# Designing a minibinder for an XRE family transcriptional regulator

A tryptophan on a helix is the landmark of this site on the target, an XRE family transcriptional regulator. Its broad ring lies about a turn from a glycine and an alanine, whose small size lets a partner approach the backbone.

Target sequence: MTPARFTECLLRIRWTPINLASALQCDLSWVEAMEVGNAEVPVGLAAWLETLAQCHEAAGIPTTYRERGHSEERPDGKDHSLSGTALRHRRR

Starting minibinder, 87 residues: SMEEELIERLGRLSRRDLRDFARVMGFEGIVDQVYRILRNPRLRRIFARNLLRAFRGEVEEVVRAARRARPTVRAIVELMRRIVEAQ

Here is the predicted structure of the unmutated complex.
Amino acid sequence: MTPARFTECLLRIRWTPINLASALQCDLSWVEAMEVGNAEVPVGLAAWLETLAQCHEAAGIPTTYRERGHSEERPDGKDHSLSGTALRHRRR
Amino acid sequence: SMEEELIERLGRLSRRDLRDFARVMGFEGIVDQVYRILRNPRLRRIFARNLLRAFRGEVEEVVRAARRARPTVRAIVELMRRIVEAQ
């Protein structure tokens, strides 16, 4: 797995290097080394990351739940949040 | 096919053999996550294909690591090697 593909997999699943280091219970420096090509990505880790990325892509881009639970005090009846990205979504 | 045989063998790995396979393939920190993937037939197939793709770039390193592996793990690595060589 190339450093570029490693980084692309993390972007596809919306993980930061810190998130990966936490999930693997490893040093952040090791994750950063894999990003720049100073450490090789183990074969099984690469396969796992690719599997996660493929599943995430197949599921599609998350939608917003912003309007959920909002039933009061809307400033303007025509206003819609056009933010449709998952980046602000608090999915657990 | 040899790929279908690999998928079946991955699905039959015991926890003990899976841990040894994890050491050989470099996923010892995520054995439980991979175990869950291998219990699902569709995810198992996807993982097996990604494993072969990644293995193609590291055949010598993995075969070397497998020399002292458990018999089931050695057999799987040999099958993977044959699959990649046939392509």

All structures and binding outcomes here come from computation, not experiment.

At the start, binder Met25 and Gly26 form backbone hydrogen bonds with the target's Val43 to Leu45 stretch. Binder Ile30, Gln33 and Phe47 surround target Trp48, and the binder's fourth helix runs alongside the target helix. Each variant is built from the current lead, the best design so far.

## Gly29Gln

Compared with the starting design, the binder carrying Gly29Gln shows a predicted loss of affinity. Binder Gly29 lies in a loop without a stable target contact, and the glutamine variant cannot be placed reliably, so contacts do not explain the loss. The swap is dropped.

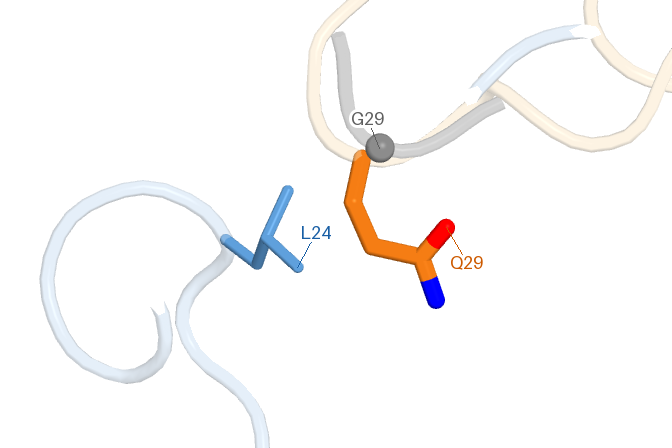
Gly29Gln with target Leu24; the old side chain is gray, the new one orange and the target blue. Dashes in these pictures mark polar contacts in a single prediction; only those that persist from model to model count as bonds in the text.

## Gly26Val

After Gly26Val, the predicted affinity is lower. The backbone of binder Gly26, in the same loop, hydrogen-bonds to that of target Leu45; with valine, no dependable binding mode emerges. Glycine may permit a bend that a branched residue resists, and it stays.

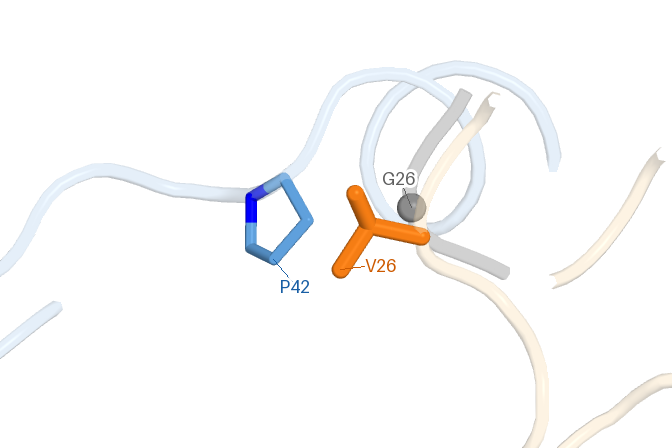
Gly26Val with target Pro42.

## Phe47Trp and Ala54Val

Benchmarked against the current lead, the Phe47Trp and Ala54Val variant ranks far lower for predicted binding. In the binder's fourth helix, Phe47 rests against target Ala47 and Trp48, and Ala54 against target Val43. Both swaps add bulk, perhaps crowding the fit, and the variant's placement is uncertain. Neither is kept.

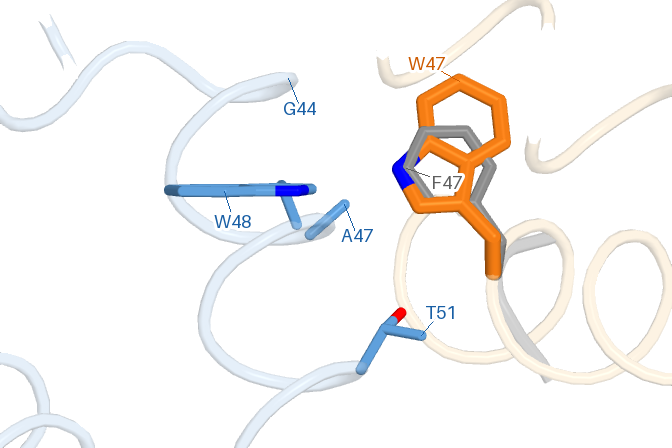
Phe47Trp with target Gly44, Ala47, Trp48 and Thr51.

## Phe27Leu and Gln33Phe

Set against the current lead, the Phe27Leu and Gln33Phe variant has far inferior computed binding. Binder Phe27 covers target Gly44 from the loop, while Gln33 meets target Trp48 from the third helix. The variant yields no trustworthy complex and is discarded. Losing a flat ring over glycine could matter, but either swap may be responsible.

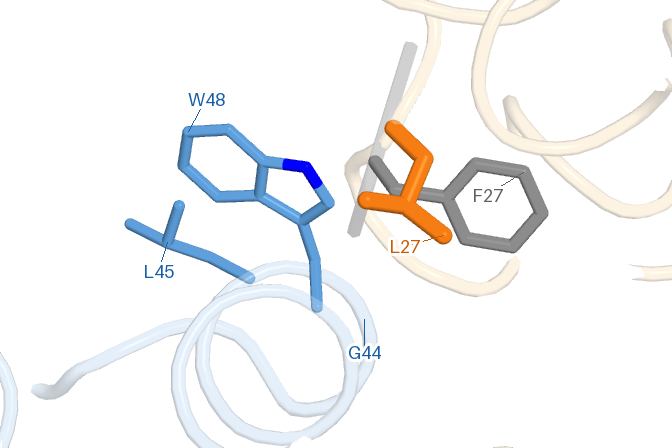
Phe27Leu with target Gly44, Leu45 and Trp48.

## Gly26Tyr

Relative to the current lead, the binder carrying Gly26Tyr shows a large predicted loss of affinity. The arrangement that links binder Gly26 to target Leu45 gives way to an uncertain one. Valine and tyrosine differ in shape yet both lose, suggesting a need for glycine's smallness or flexibility. Glycine stays.

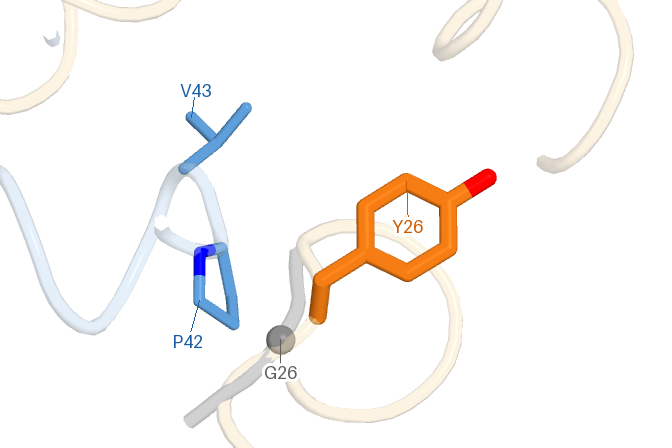
Gly26Tyr with target Pro42 and Val43.

## Glu58Arg

After Glu58Arg, the predicted affinity is higher. Binder Glu58, in the loop after the fourth helix, touches target Val43 but holds a negative charge near target Glu40. Arginine keeps the Val43 contact, lies against Glu40 in a salt bridge, and hydrogen-bonds to the backbone of target Val41. Turning repulsion into attraction probably explains the gain. This becomes the current lead.

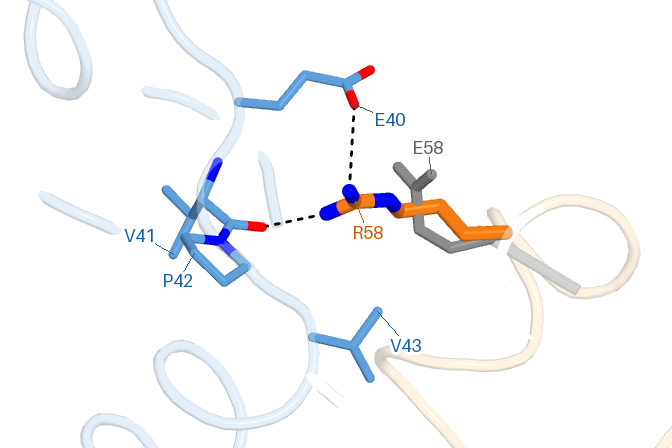
Glu58Arg with target Glu40, Val41, Pro42 and Val43.

## Phe47Leu and Leu51Val

Against the current lead, the Phe47Leu and Leu51Val variant ranks far lower for modelled binding. Binder Phe47 and Leu51 both cover target Ala47, with the phenylalanine also reaching Trp48. The smaller replacements may leave that surface underfilled, although no reliable complex is available to show it. Both are dropped.

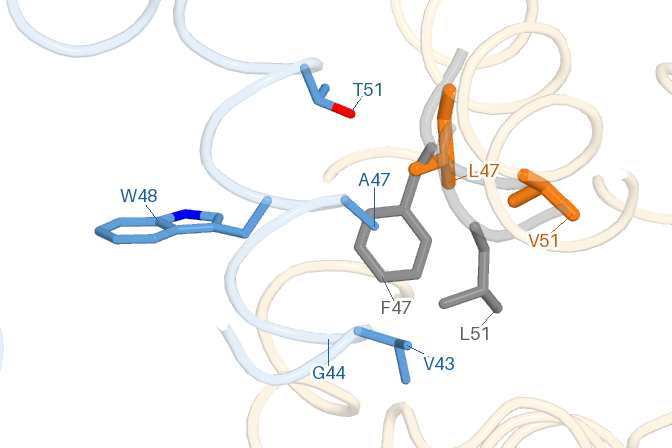
Phe47Leu and Leu51Val with target Val43, Gly44, Ala47, Trp48 and Thr51.

## Gln33Glu and Ile46Lys

When the Gln33Glu and Ile46Lys variant is set against the current lead, its predicted binding is about the same. Binder Glu33 meets target Trp48 as glutamine does. In the fourth helix, Ile46 sits against target Thr51 and Gln54, whereas lysine only grazes these and Cys55. Both positions appear to tolerate charge, at least together, but the lead is unchanged.

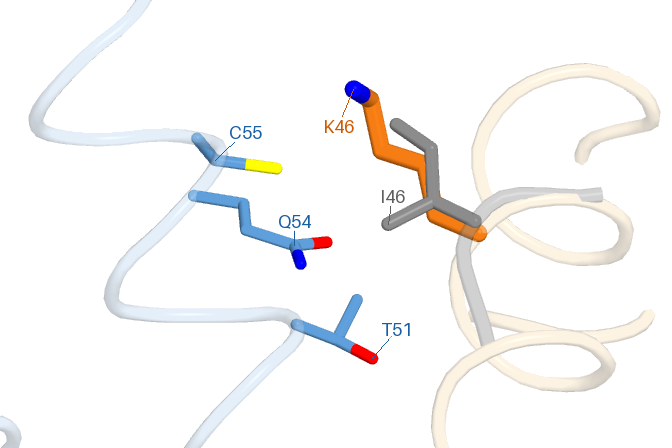
Ile46Lys with target Thr51, Gln54 and Cys55.

## Phe47Tyr and Leu51Tyr

Compared with the current lead, the binder carrying Phe47Tyr and Leu51Tyr shows a large loss of expected affinity. The lead's nonpolar contacts with target Ala47 and Trp48 give way to an unresolved arrangement. Tyrosines add volume and hydroxyl groups that are costly to bury, which may suit this patch poorly. Neither is retained.

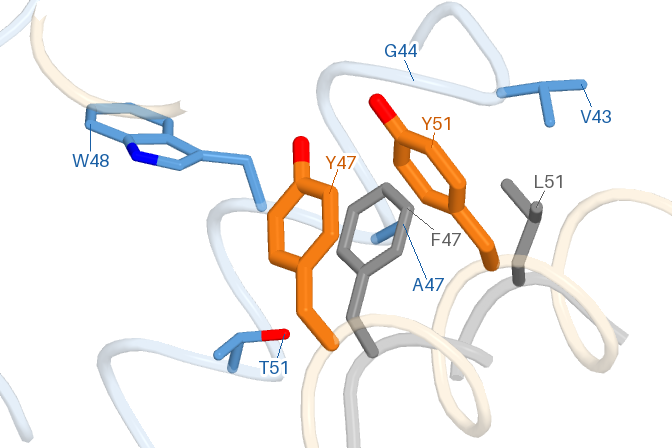
Phe47Tyr and Leu51Tyr with target Val43, Gly44, Ala47, Trp48 and Thr51.

## Phe27Asp and Phe55Gly

After Phe27Asp and Phe55Gly, the predicted affinity is much lower. A charge replaces the binder ring over target Gly44. Binder Phe55 only brushes target Val43, but glycine there could destabilize the fourth helix. Either effect might matter; the variant has no convincing placement and is set aside.

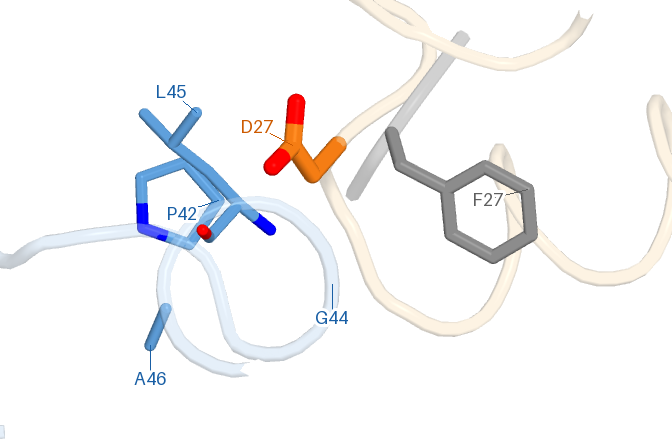
Phe27Asp, laid onto the earlier design's pose, with target Pro42, Gly44, Leu45 and Ala46.

## Asn50Tyr and Leu51Thr

Benchmarked against the current lead, the Asn50Tyr and Leu51Thr variant ranks far lower for computed binding. Binder Asn50 touches target Ala47 and Glu50 and hydrogen-bonds to target Thr51 and Gln54. Tyrosine probably cannot reproduce that compact network, and threonine offers Ala47 less nonpolar surface than leucine. The new contacts cannot be assigned, and the lead stands.

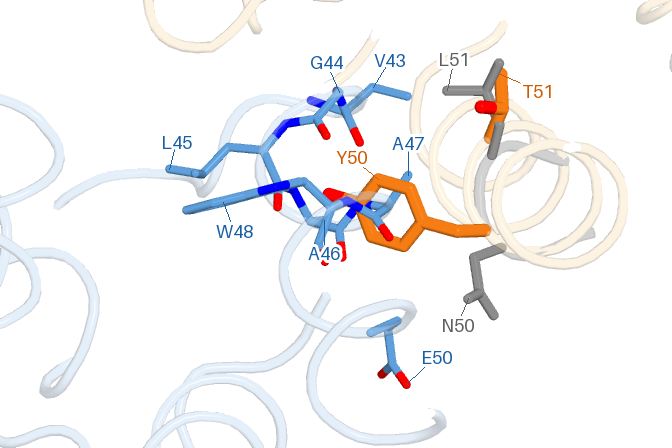
Asn50Tyr and Leu51Thr, laid onto the earlier design's pose, with target Val43 through Trp48 and Glu50.

## Met25Leu and Gly29Gln

Set against the current lead, the Met25Leu and Gly29Gln variant has superior predicted binding. In the binder's second helix, Leu25 preserves methionine's contact with target Val43 and its backbone hydrogen bonds to Val43 and Gly44. Binder Gln29 now reaches target Leu24, although the bond from binder Gly26 to target Leu45 disappears.

Gly29Gln alone fares worse in the starting design, so leucine may outweigh it, or its effect may depend on Leu25 or Arg58. Both swaps are carried forward.

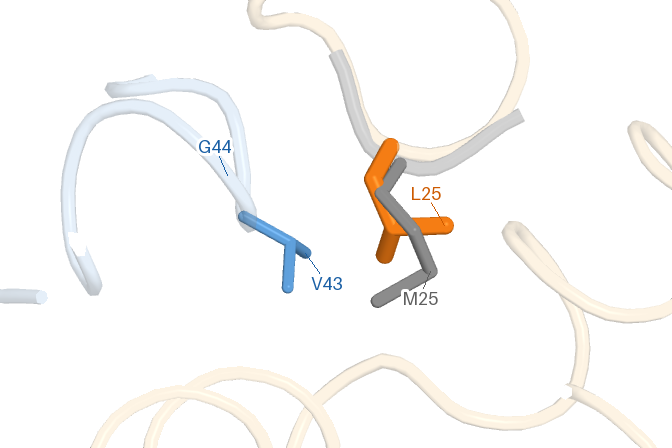
Met25Leu with target Val43 and Gly44.

## Leu25Asp and Gly26Ile

Relative to the current lead, the binder carrying Leu25Asp and Gly26Ile shows a large predicted loss of affinity. Binder Asp25 touches target Pro42 and Val43 and hydrogen-bonds to the Val43 backbone, but the backbone-to-backbone pairing with Val43 and Gly44 is gone. Binder Ile26 skims only target Pro42, where glycine also skims Leu45. The lost pairing is a plausible cause, and both swaps are dropped.

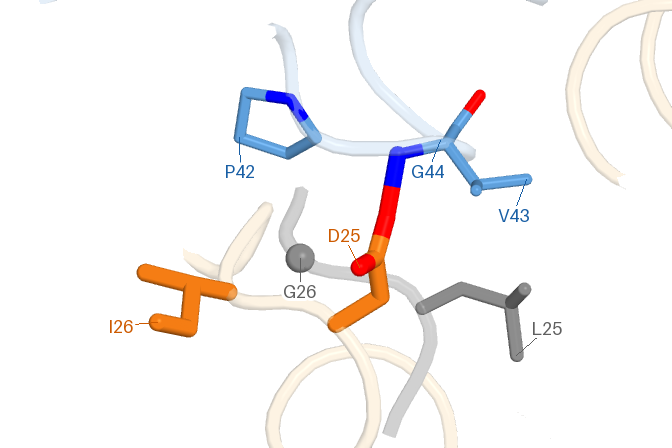
Leu25Asp and Gly26Ile with target Pro42, Val43 and Gly44.

## Leu6His and Ile30Val

After Leu6His and Ile30Val, the modelled affinity is higher. Position 6, in the binder's first helix, has no lasting target contact before or after. In the loop, Val30 keeps isoleucine's contact with target Trp48 but gives up Leu45. Meanwhile, binder Val34 reaches Trp48, and binder Arg49 gains a hydrogen bond to target Gln54. The smaller valine may let the interface resettle, though neither swap is tested alone. Both join the current lead.

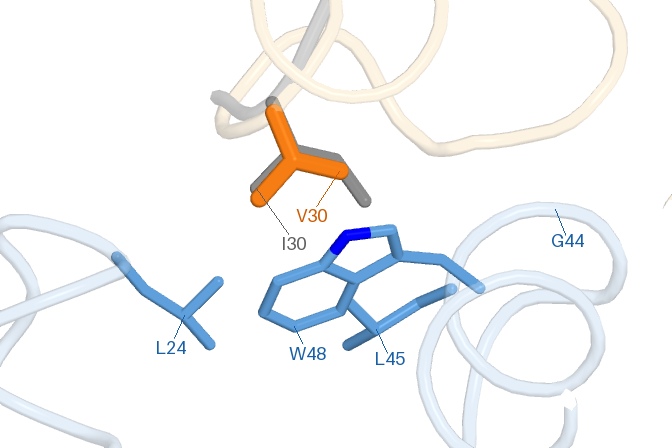
Ile30Val with target Leu24, Gly44, Leu45 and Trp48.

## Glu4Asp and Arg58Glu

Against the current lead, the Glu4Asp and Arg58Glu variant ranks lower for predicted binding. Neither residue at position 4, in the binder's first helix, engages the target consistently. Binder Glu58 still touches target Val43, but forfeits the bond to Val41 and faces Glu40 with a like charge instead of a salt bridge. This mirrors Glu58Arg and supports the electrostatic explanation. The lead is retained.

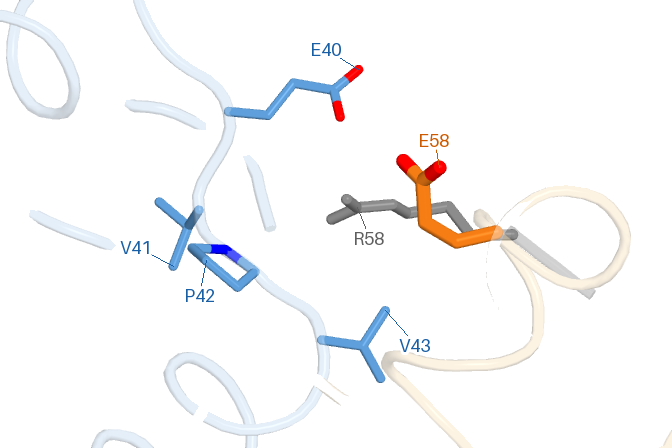
Arg58Glu with target Glu40, Val41, Pro42 and Val43.

## Leu25Lys and Val30Trp

Set against the current lead, the Leu25Lys and Val30Trp variant has far inferior predicted binding. Lysine brings charge where binder Leu25 meets target Val43, and tryptophan brings bulk where binder Val30 meets target Trp48. Either could disrupt the fit, but the complex is too uncertain to tell. Neither is kept.

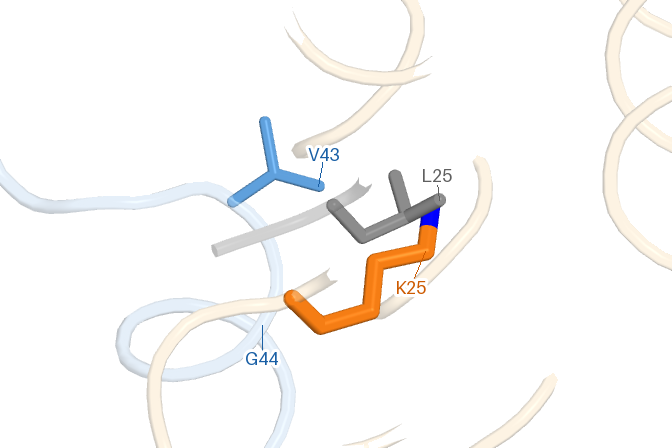
Leu25Lys with target Val43 and Gly44.

## The resulting design

The best design carries Leu6His, Met25Leu, Gly29Gln, Ile30Val and Glu58Arg. Its predicted binding is far better than the starting design's, and its interface is modelled with confidence.

Final sequence: SMEEEHIERLGRLSRRDLRDFARVLGFEQVVDQVYRILRNPRLRRIFARNLLRAFRGRVEEVVRAARRARPTVRAIVELMRRIVEAQ

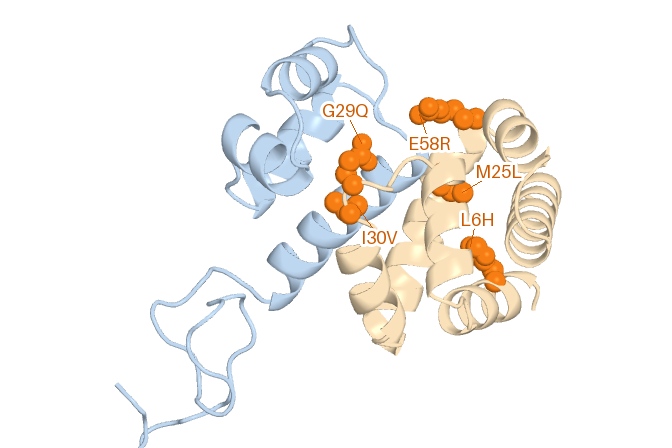
The whole final complex, with the target pale blue, the binder pale orange and side chains that differ from the start as orange spheres.

## What this target wants from a binder

The predictions favor backbone pairing with target Val43, Gly44 and Leu45. This is supplied by a nonpolar residue such as leucine at binder position 25 and by glycine at 26, whose bond to Leu45 is present again in the final model. They also favor arginine at 58, opposite target Glu40, the only gain traced to a single swap. Binder Glu61 leaves an untested like charge near that same glutamate.

Along the target helix, the favored binder keeps Phe27 over Gly44, Ala54 against Val43, Phe47 and Leu51 over Ala47, and compact valines at 30 and 34 beside Trp48. Binder Asn50 and Arg49 provide hydrogen bonds farther along, and Gln29 touches target Leu24. Binder positions 33 and 46 seem more permissive.

The predictions argue against replacing binder Gly26 or placing an acid at 58. On the less direct evidence of paired swaps, they also disfavor charge at 25, loss of the ring at 27, large rings at 30 or 50, and resizing the nonpolar pair at 47 and 51.